# Reshaping a minibinder against a Streptomyces ANTAR domain

The starting design was an 81-residue minibinder set against the helices of an ANTAR domain-containing protein from an unclassified Streptomyces. All structures and outcomes here were computed, and none was measured experimentally.

Target: MTAEDPDDLTEGCGRTPSVQEGAAAEAARMAEEIRQLREAVASHAAVDQAIGVLVALAHIDPTRGFGMLREVSQRSNTKLRNVAEQIVEWPSTGHLTDPVRRALLGALAAAGRTWTP

Starting binder: SLKLNIDNVRAIAKANGVDDEKEIDEFEKIIKEAEDKLKEEFGDDDDVDYDDKLDFMFDVLEDNGYPADARYEYIAYQLFV

Co-folded model of the target and the binder:
Amino acid sequence: MTAEDPDDLTEGCGRTPSVQEGAAAEAARMAEEIRQLREAVASHAAVDQAIGVLVALAHIDPTRGFGMLREVSQRSNTKLRNVAEQIVEWPSTGHLTDPVRRALLGALAAAGRTWTP
Amino acid sequence: SLKLNIDNVRAIAKANGVDDEKEIDEFEKIIKEAEDKLKEEFGDDDDVDYDDKLDFMFDVLEDNGYPADARYEYIAYQLFV
Repeated sequence: MTAEDPDDLTEGCGRTPSVQEGAAAEAARMAEEIRQLREAVASHAAVDQAIGVLVALAHIDPTRGFGMLREVSQRSNTKLRNVAEQIVEWPSTGHLTDPVRRALLGALAAAGRTWTP
Repeated sequence: SLKLNIDNVRAIAKANGVDDEKEIDEFEKIIKEAEDKLKEEFGDDDDVDYDDKLDFMFDVLEDNGYPADARYEYIAYQLFV
């Protein structure tokens, strides 16, 4: 039975390499885009979870929580995602690097000062 | 490749409490300029890590005069995909 059409994957190895090369290049580009989108999703998930932790700890809204993450990242010279990942794990691990811990505790103290009165 | 979600700038700004149309117009202009600079710097080449592109985006926004406050940074972050 020769029901295979010319566009079958096995039929793509014929003497039309520019079409086959174009399809392979497009597939590679799409795979790389998927990888990059997965990284963006993972970064946003960590940051959003960390905002939730800060919202609960400091009694602030999500916008202020994001601002706190940015402040901690800048003051600790640590990438935003890395700060977020540390904060997400902190309740269970008890660990923050020293620069992140100092920056975070400073930011939380400032937020508590405005909350108290 | 990753980019700012320009088609939704106005809607997301309003959802985050930016109600002044002049302020939204100014922010939209800055976001469009930031996307142009991201494309110029990185193009469609994804060798650069997502987090490094994000840091570059924040630097571009700050350098192009949008107000440095948490609301605008958070809106820009939400637009960055």

The binder's third and fourth helices made most of the contacts. Its Phe58, Tyr74 and Tyr77 gathered around target Phe66, while its Asp52 and Glu73 formed salt bridges with target Lys79 and Arg70.

## Around target Ser43 and His44

The first design was Y50F+Y77W+F80M. Binder Tyr50 and Tyr77 had hydrogen-bonded to target His44, as had the backbone of Phe80. Predicted binding was stronger, making this the best design so far. Phe50 and Trp77 packed against His44 instead, and Met80 kept the backbone bond. The larger indole also reached target Asp48, so broader packing may have helped, though no mutation was tested alone.

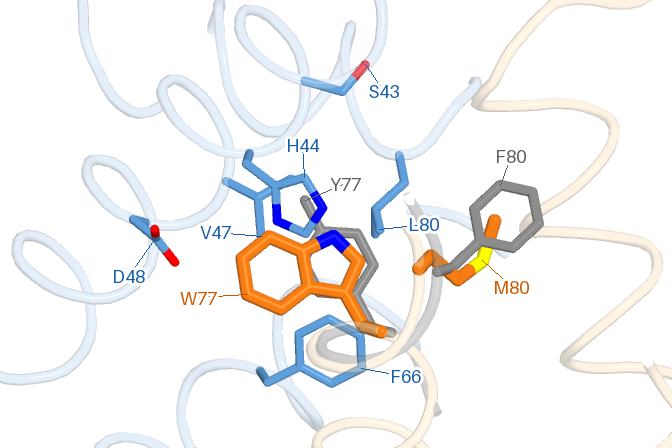
Y77W and F80M near target His44, Val47, Asp48 and Phe66, with old side chains gray, new ones orange and target residues blue. The close-ups each come from a single predicted structure, whose polar contacts are dashed; the text goes by what most predictions agree on, which may be fewer bonds.

D51A+V81M changed binder Asp51, which hydrogen-bonded to target Ser43 and lay against Arg81, and Val81, which grazed target Ala40. The design ranked far lower. It had no reliable pose to inspect, but alanine's inability to make that side-chain bond is a plausible cause.

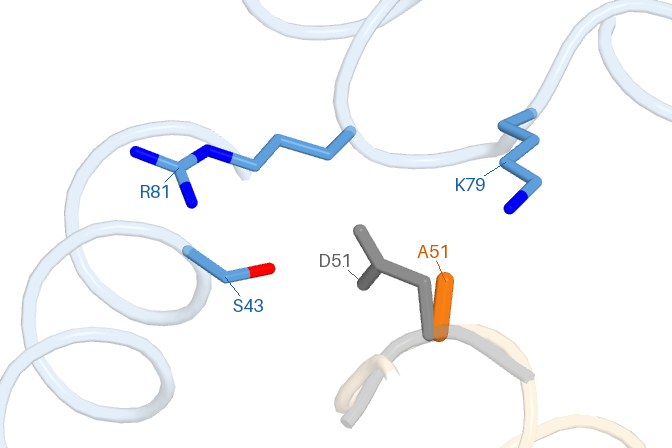
D51A beside target Ser43, Lys79 and Arg81.

## The target's basic side chains

In L38I+A70D+E73M, binder Leu38 had lacked steady contact, Ala70 had skimmed the target near Thr63, and Glu73 had paired with target Arg70. The modelled interface improved, and all three mutations were kept. Asp70 formed a salt bridge with target Arg64, while Met73 packed on Arg70, which now paired with binder Glu62. The binder probably benefited from engaging both arginines.

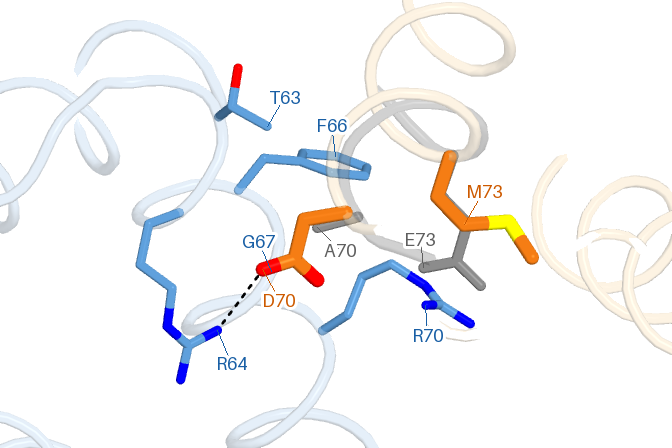
A70D and E73M with target Thr63, Arg64 and Arg70.

D52N+L54F+E62K replaced the binder's partners for target Lys79 and Arg70, along with Leu54, which brushed target Leu80. The result was expected to be a weaker binder. Asn52 still hydrogen-bonded to Lys79, but Phe54 and Lys62 found no steady partner. Losing negative charge opposite basic residues was the likely cost.

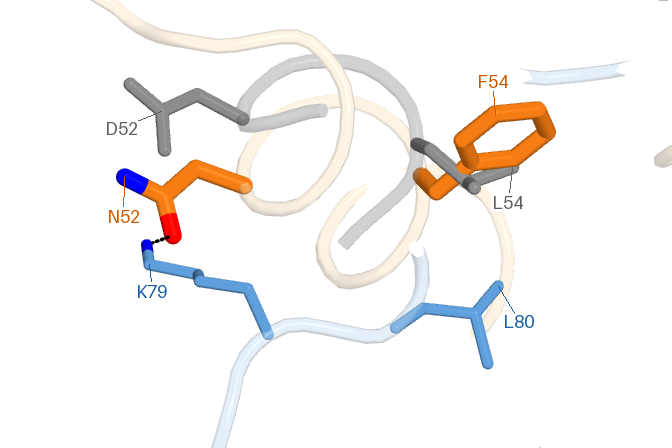
D52N and L54F near target Lys79 and Leu80.

Next came S1F+D51Y+R71E. Binder Ser1 had bonded through its backbone to target Gln36, Asp51 had held Ser43, and Arg71 had only grazed Thr63. The ranking hardly moved, so the best design so far stayed. Phe1 kept the backbone bond, and Tyr51 bonded to the backbone of target Ser43 and packed on Val47. These contacts may have offset the loss of salt bridges from binder Asp55 and Asp70.

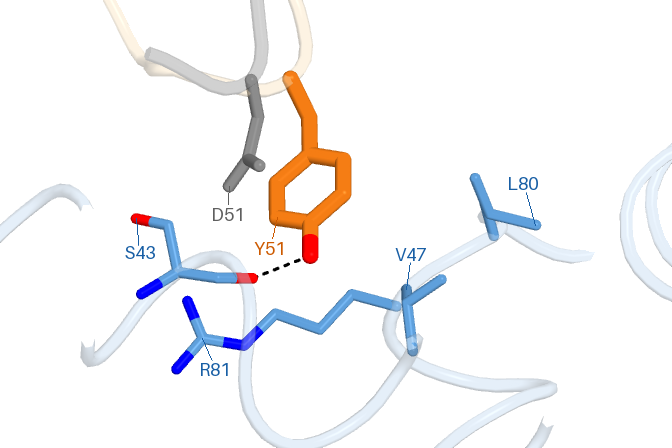
D51Y among target Ser43, Val47, Leu80 and Arg81.

F58Y+R71E+Y74F altered binder Arg71 and two rings: Phe58, against target Phe66 and Arg70, and Tyr74, against target Ile51, Pro62, Thr63 and Phe66. Predicted binding was much weaker. Both new rings kept their partners, although binder Asp51 lost its bond to target Ser43. The local contacts did not explain so large a drop.

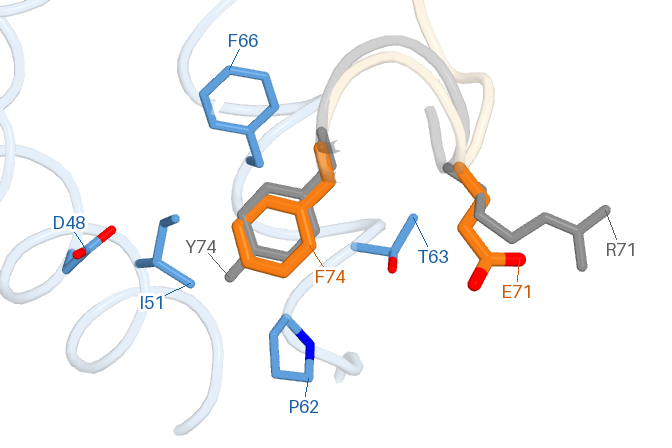
Y74F and R71E near target Ile51, Pro62, Thr63 and Phe66.

F42L+D70G+M73Y changed binder Phe42, which had no steady target contact, Asp70, paired with target Arg64, and Met73, resting on Arg70. It came out behind in the prediction. Tyr73 added packing on target Phe66, but Gly70 made only glancing contacts. The lost salt bridge may have mattered, as may glycine's tendency to destabilize helices.

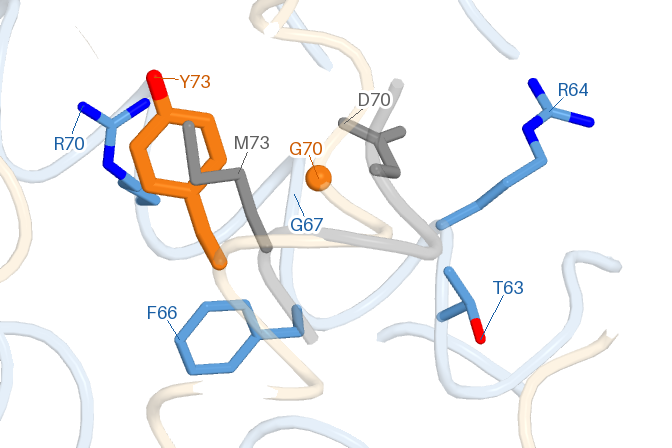
D70G and M73Y facing target Arg64, Phe66 and Arg70.

## The central patch and its polar rim

In R71S+W77N+V81F, binder Arg71 and Val81 had been marginal contacts, whereas Trp77 had covered target His44, Val47 and Phe66. This design ranked much lower. Phe81 reached target Leu37, but Asn77 kept only Phe66, and the salt bridges to target Lys79 vanished. A small polar side chain probably could not replace the indole's broad surface.

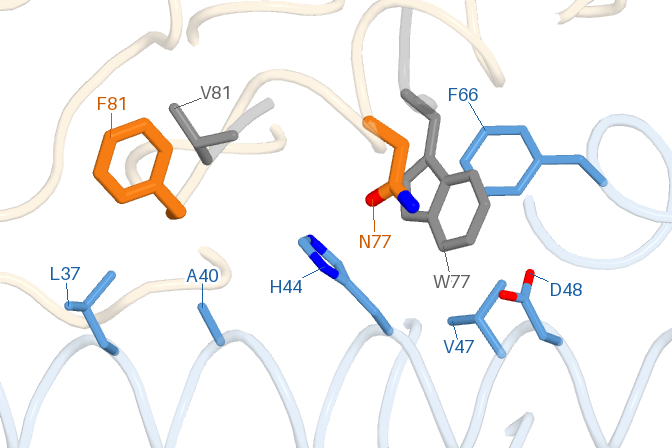
W77N and V81F with target Leu37, His44, Val47 and Phe66.

D46V+D52K+D70Q replaced three binder aspartates, which had contacted target Gln36, Lys79 and Arg64, respectively. The modelled interface deteriorated. Val46 kept the backbone bond to Gln36 and packed on target Glu32, but Lys52 and Gln70 made no salt bridges. Placing lysine opposite lysine was probably unfavorable.

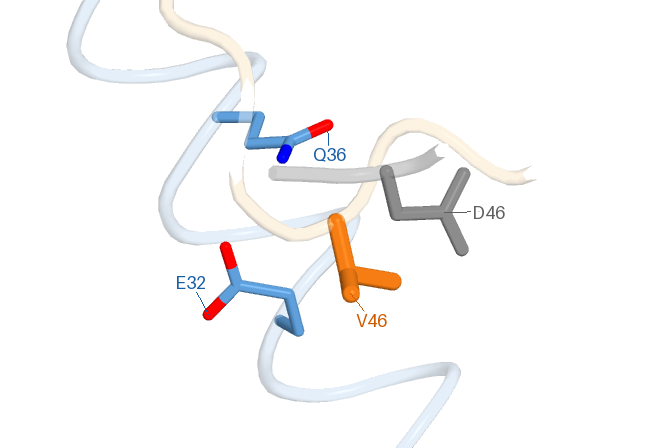
D46V beside target Glu32 and Gln36.

L54V+D70S+Y74F revisited the binder's light touch on target Leu80, its bridge to Arg64 and its ring beside Pro62. Predicted binding was about the same, and the mutations were not kept. Phe74 preserved the packing, suggesting that the hydroxyl was dispensable. Ser70 lost its contacts, but binder Asp51 gained a salt bridge with target Arg81, perhaps compensating.

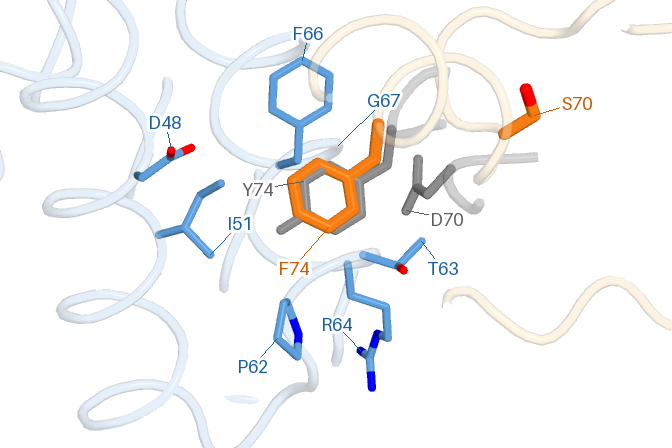
Y74F and D70S near target Pro62, Thr63, Arg64 and Phe66.

D51M+Q78L changed binder Asp51, the partner of target Ser43, and Gln78, at the edge of target His44. The design ranked lower. Leu78 remained peripheral, and Met51 packed on target Leu80 and Arg81 without bonding to Ser43. With the alanine and tyrosine results, this suggested that position 51 benefits from a hydrogen bond to Ser43.

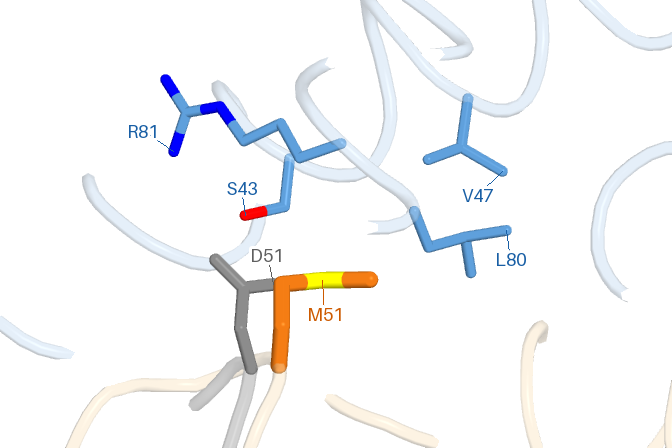
D51M with target Ser43, Leu80 and Arg81.

D69S changed a single binder loop residue that had no steady target contact. It came out ahead in the prediction and became the best design so far. Ser69 made no steady contact either, but binder Asp70 now packed on target Arg64, and Phe50 regained His44. The effect was presumably indirect, perhaps through the loop's positioning of helix 4.

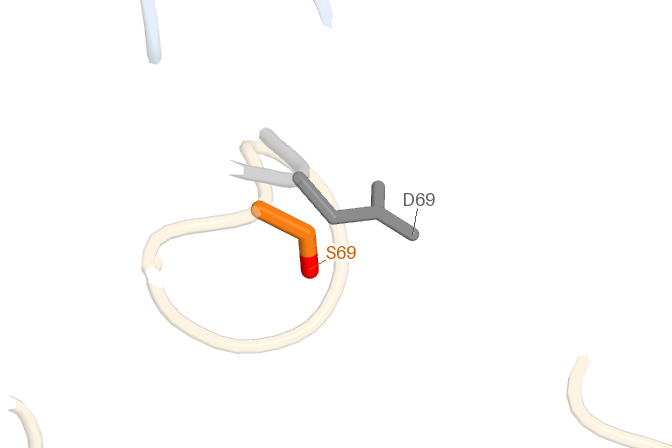
D69S, with no target residue near enough to be drawn.

D52Y+W77N replaced the binder's Asp52, paired with target Lys79, and Trp77, spread over target His44, Val47, Asp48 and Phe66. A much weaker binder was predicted. Tyr52 had no steady partner, and Asn77 retained only Phe66 and a backbone bond to His44. Both losses could have contributed.

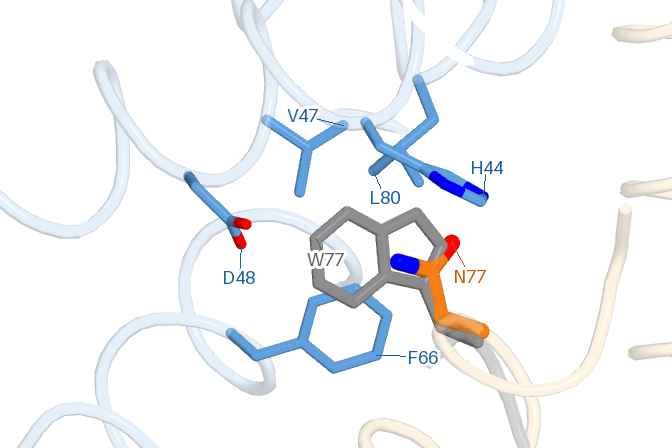
W77N facing target His44, Val47, Asp48 and Phe66.

D52F+Y74A exchanged that same aspartate and binder Tyr74, which lay against target Ile51, Pro62, Thr63 and Phe66. The modelled interface deteriorated sharply. Phe52 scarcely met target Lys79, and Ala74 could not reach Ile51 or Pro62. Uncovering this hydrophobic patch probably compounded the loss of charge pairing.

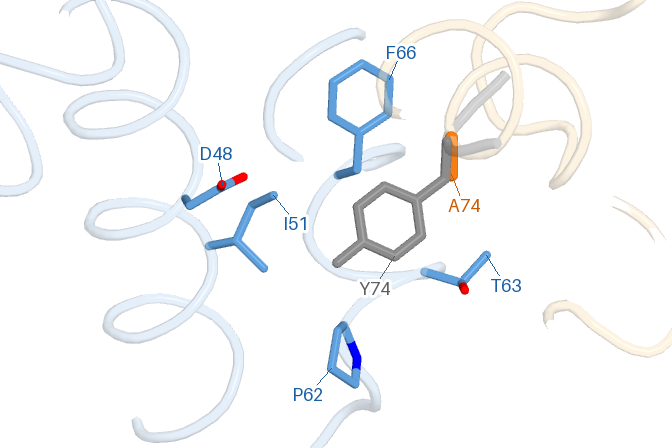
Y74A near target Ile51, Pro62, Thr63 and Phe66.

## The binder's loops and the target's Arg29 to Gln36 stretch

D45H+Y66V changed two binder loop residues, neither in steady contact with the target. Predicted binding strengthened, and both mutations were carried forward. His45 packed on target Arg29, while Val66 remained without a partner. Binder Asp49 gained a salt bridge with target Arg35, and Asp46 no longer sat near the like-charged target Glu32. A better electrostatic fit may explain the gain, although binder Asp51 now lay near target Glu39.

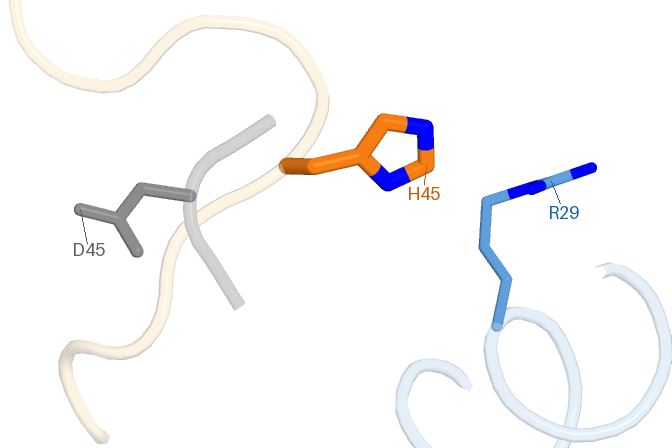
D45H beside target Arg29, with the old binder laid onto the new pose.

S1Q+F58Y+R71A changed binder Ser1, backbone-bonded to target Gln36, Phe58, packed on Phe66 and Arg70, and Arg71, grazing Thr63. The design fell far behind in the prediction. Gln1 lost the bond, Tyr58 lost Phe66, and the binder's links to target Arg35 and Ser43 disappeared. Both designs containing F58Y fared badly, hinting that a hydroxyl fits poorly there, though neither isolated it.

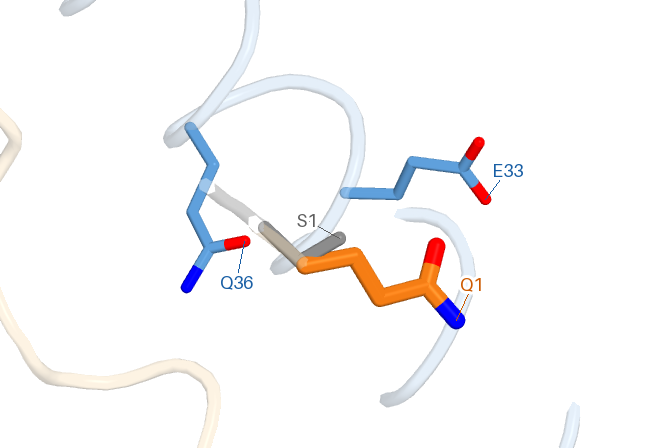
S1Q near target Glu33 and Gln36.

## The resulting complex

The best design overall carried L38I+D45H+Y50F+Y66V+D69S+A70D+E73M+Y77W+F80M. It ranked far higher than the start, with a confidently predicted interface.

Final binder: SLKLNIDNVRAIAKANGVDDEKEIDEFEKIIKEAEDKIKEEFGDHDDVDFDDKLDFMFDVLEDNGVPASDRYMYIAWQLMV

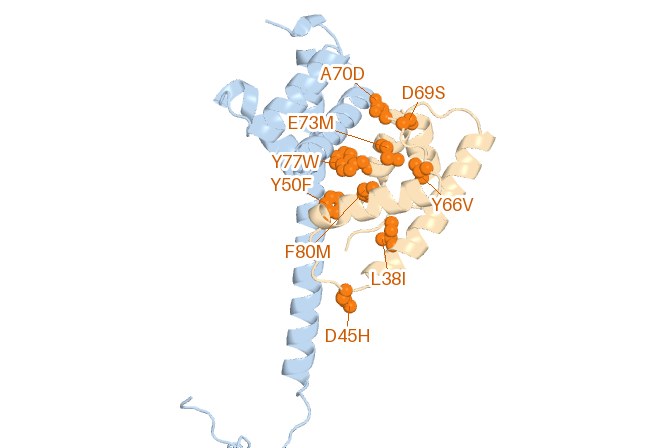
The whole final complex, with the target pale blue, the binder pale orange and side chains that differ from the start as orange spheres.

## What this target wants

The predictions favored an aromatic center on the binder: Trp77 over target His44, Val47 and Phe66, Phe50 against Ala40 and Ser43, Phe58 against Phe66 and Arg70, and tyrosine or phenylalanine at position 74 against Ile51 and Pro62.

Around it, they favored acidic binder residues facing target arginines: Asp49 with Arg35, Asp51 with Arg81, Glu62 with Arg70, and Asp70 with Arg64, although one design tolerated Ser70. Binder position 51 did best when hydrogen-bonded to target Ser43. Serine was preferred to aspartate at binder position 69, despite making no steady contact.

The predictions argued against small side chains at binder positions 74 and 77, tyrosine at 58, and alanine or methionine at 51. Every design that replaced binder Asp52 also ranked lower, though its bridge to target Lys79 was not among the final contacts. Most of these preferences were inferred from combined mutations, so their individual effects remain uncertain.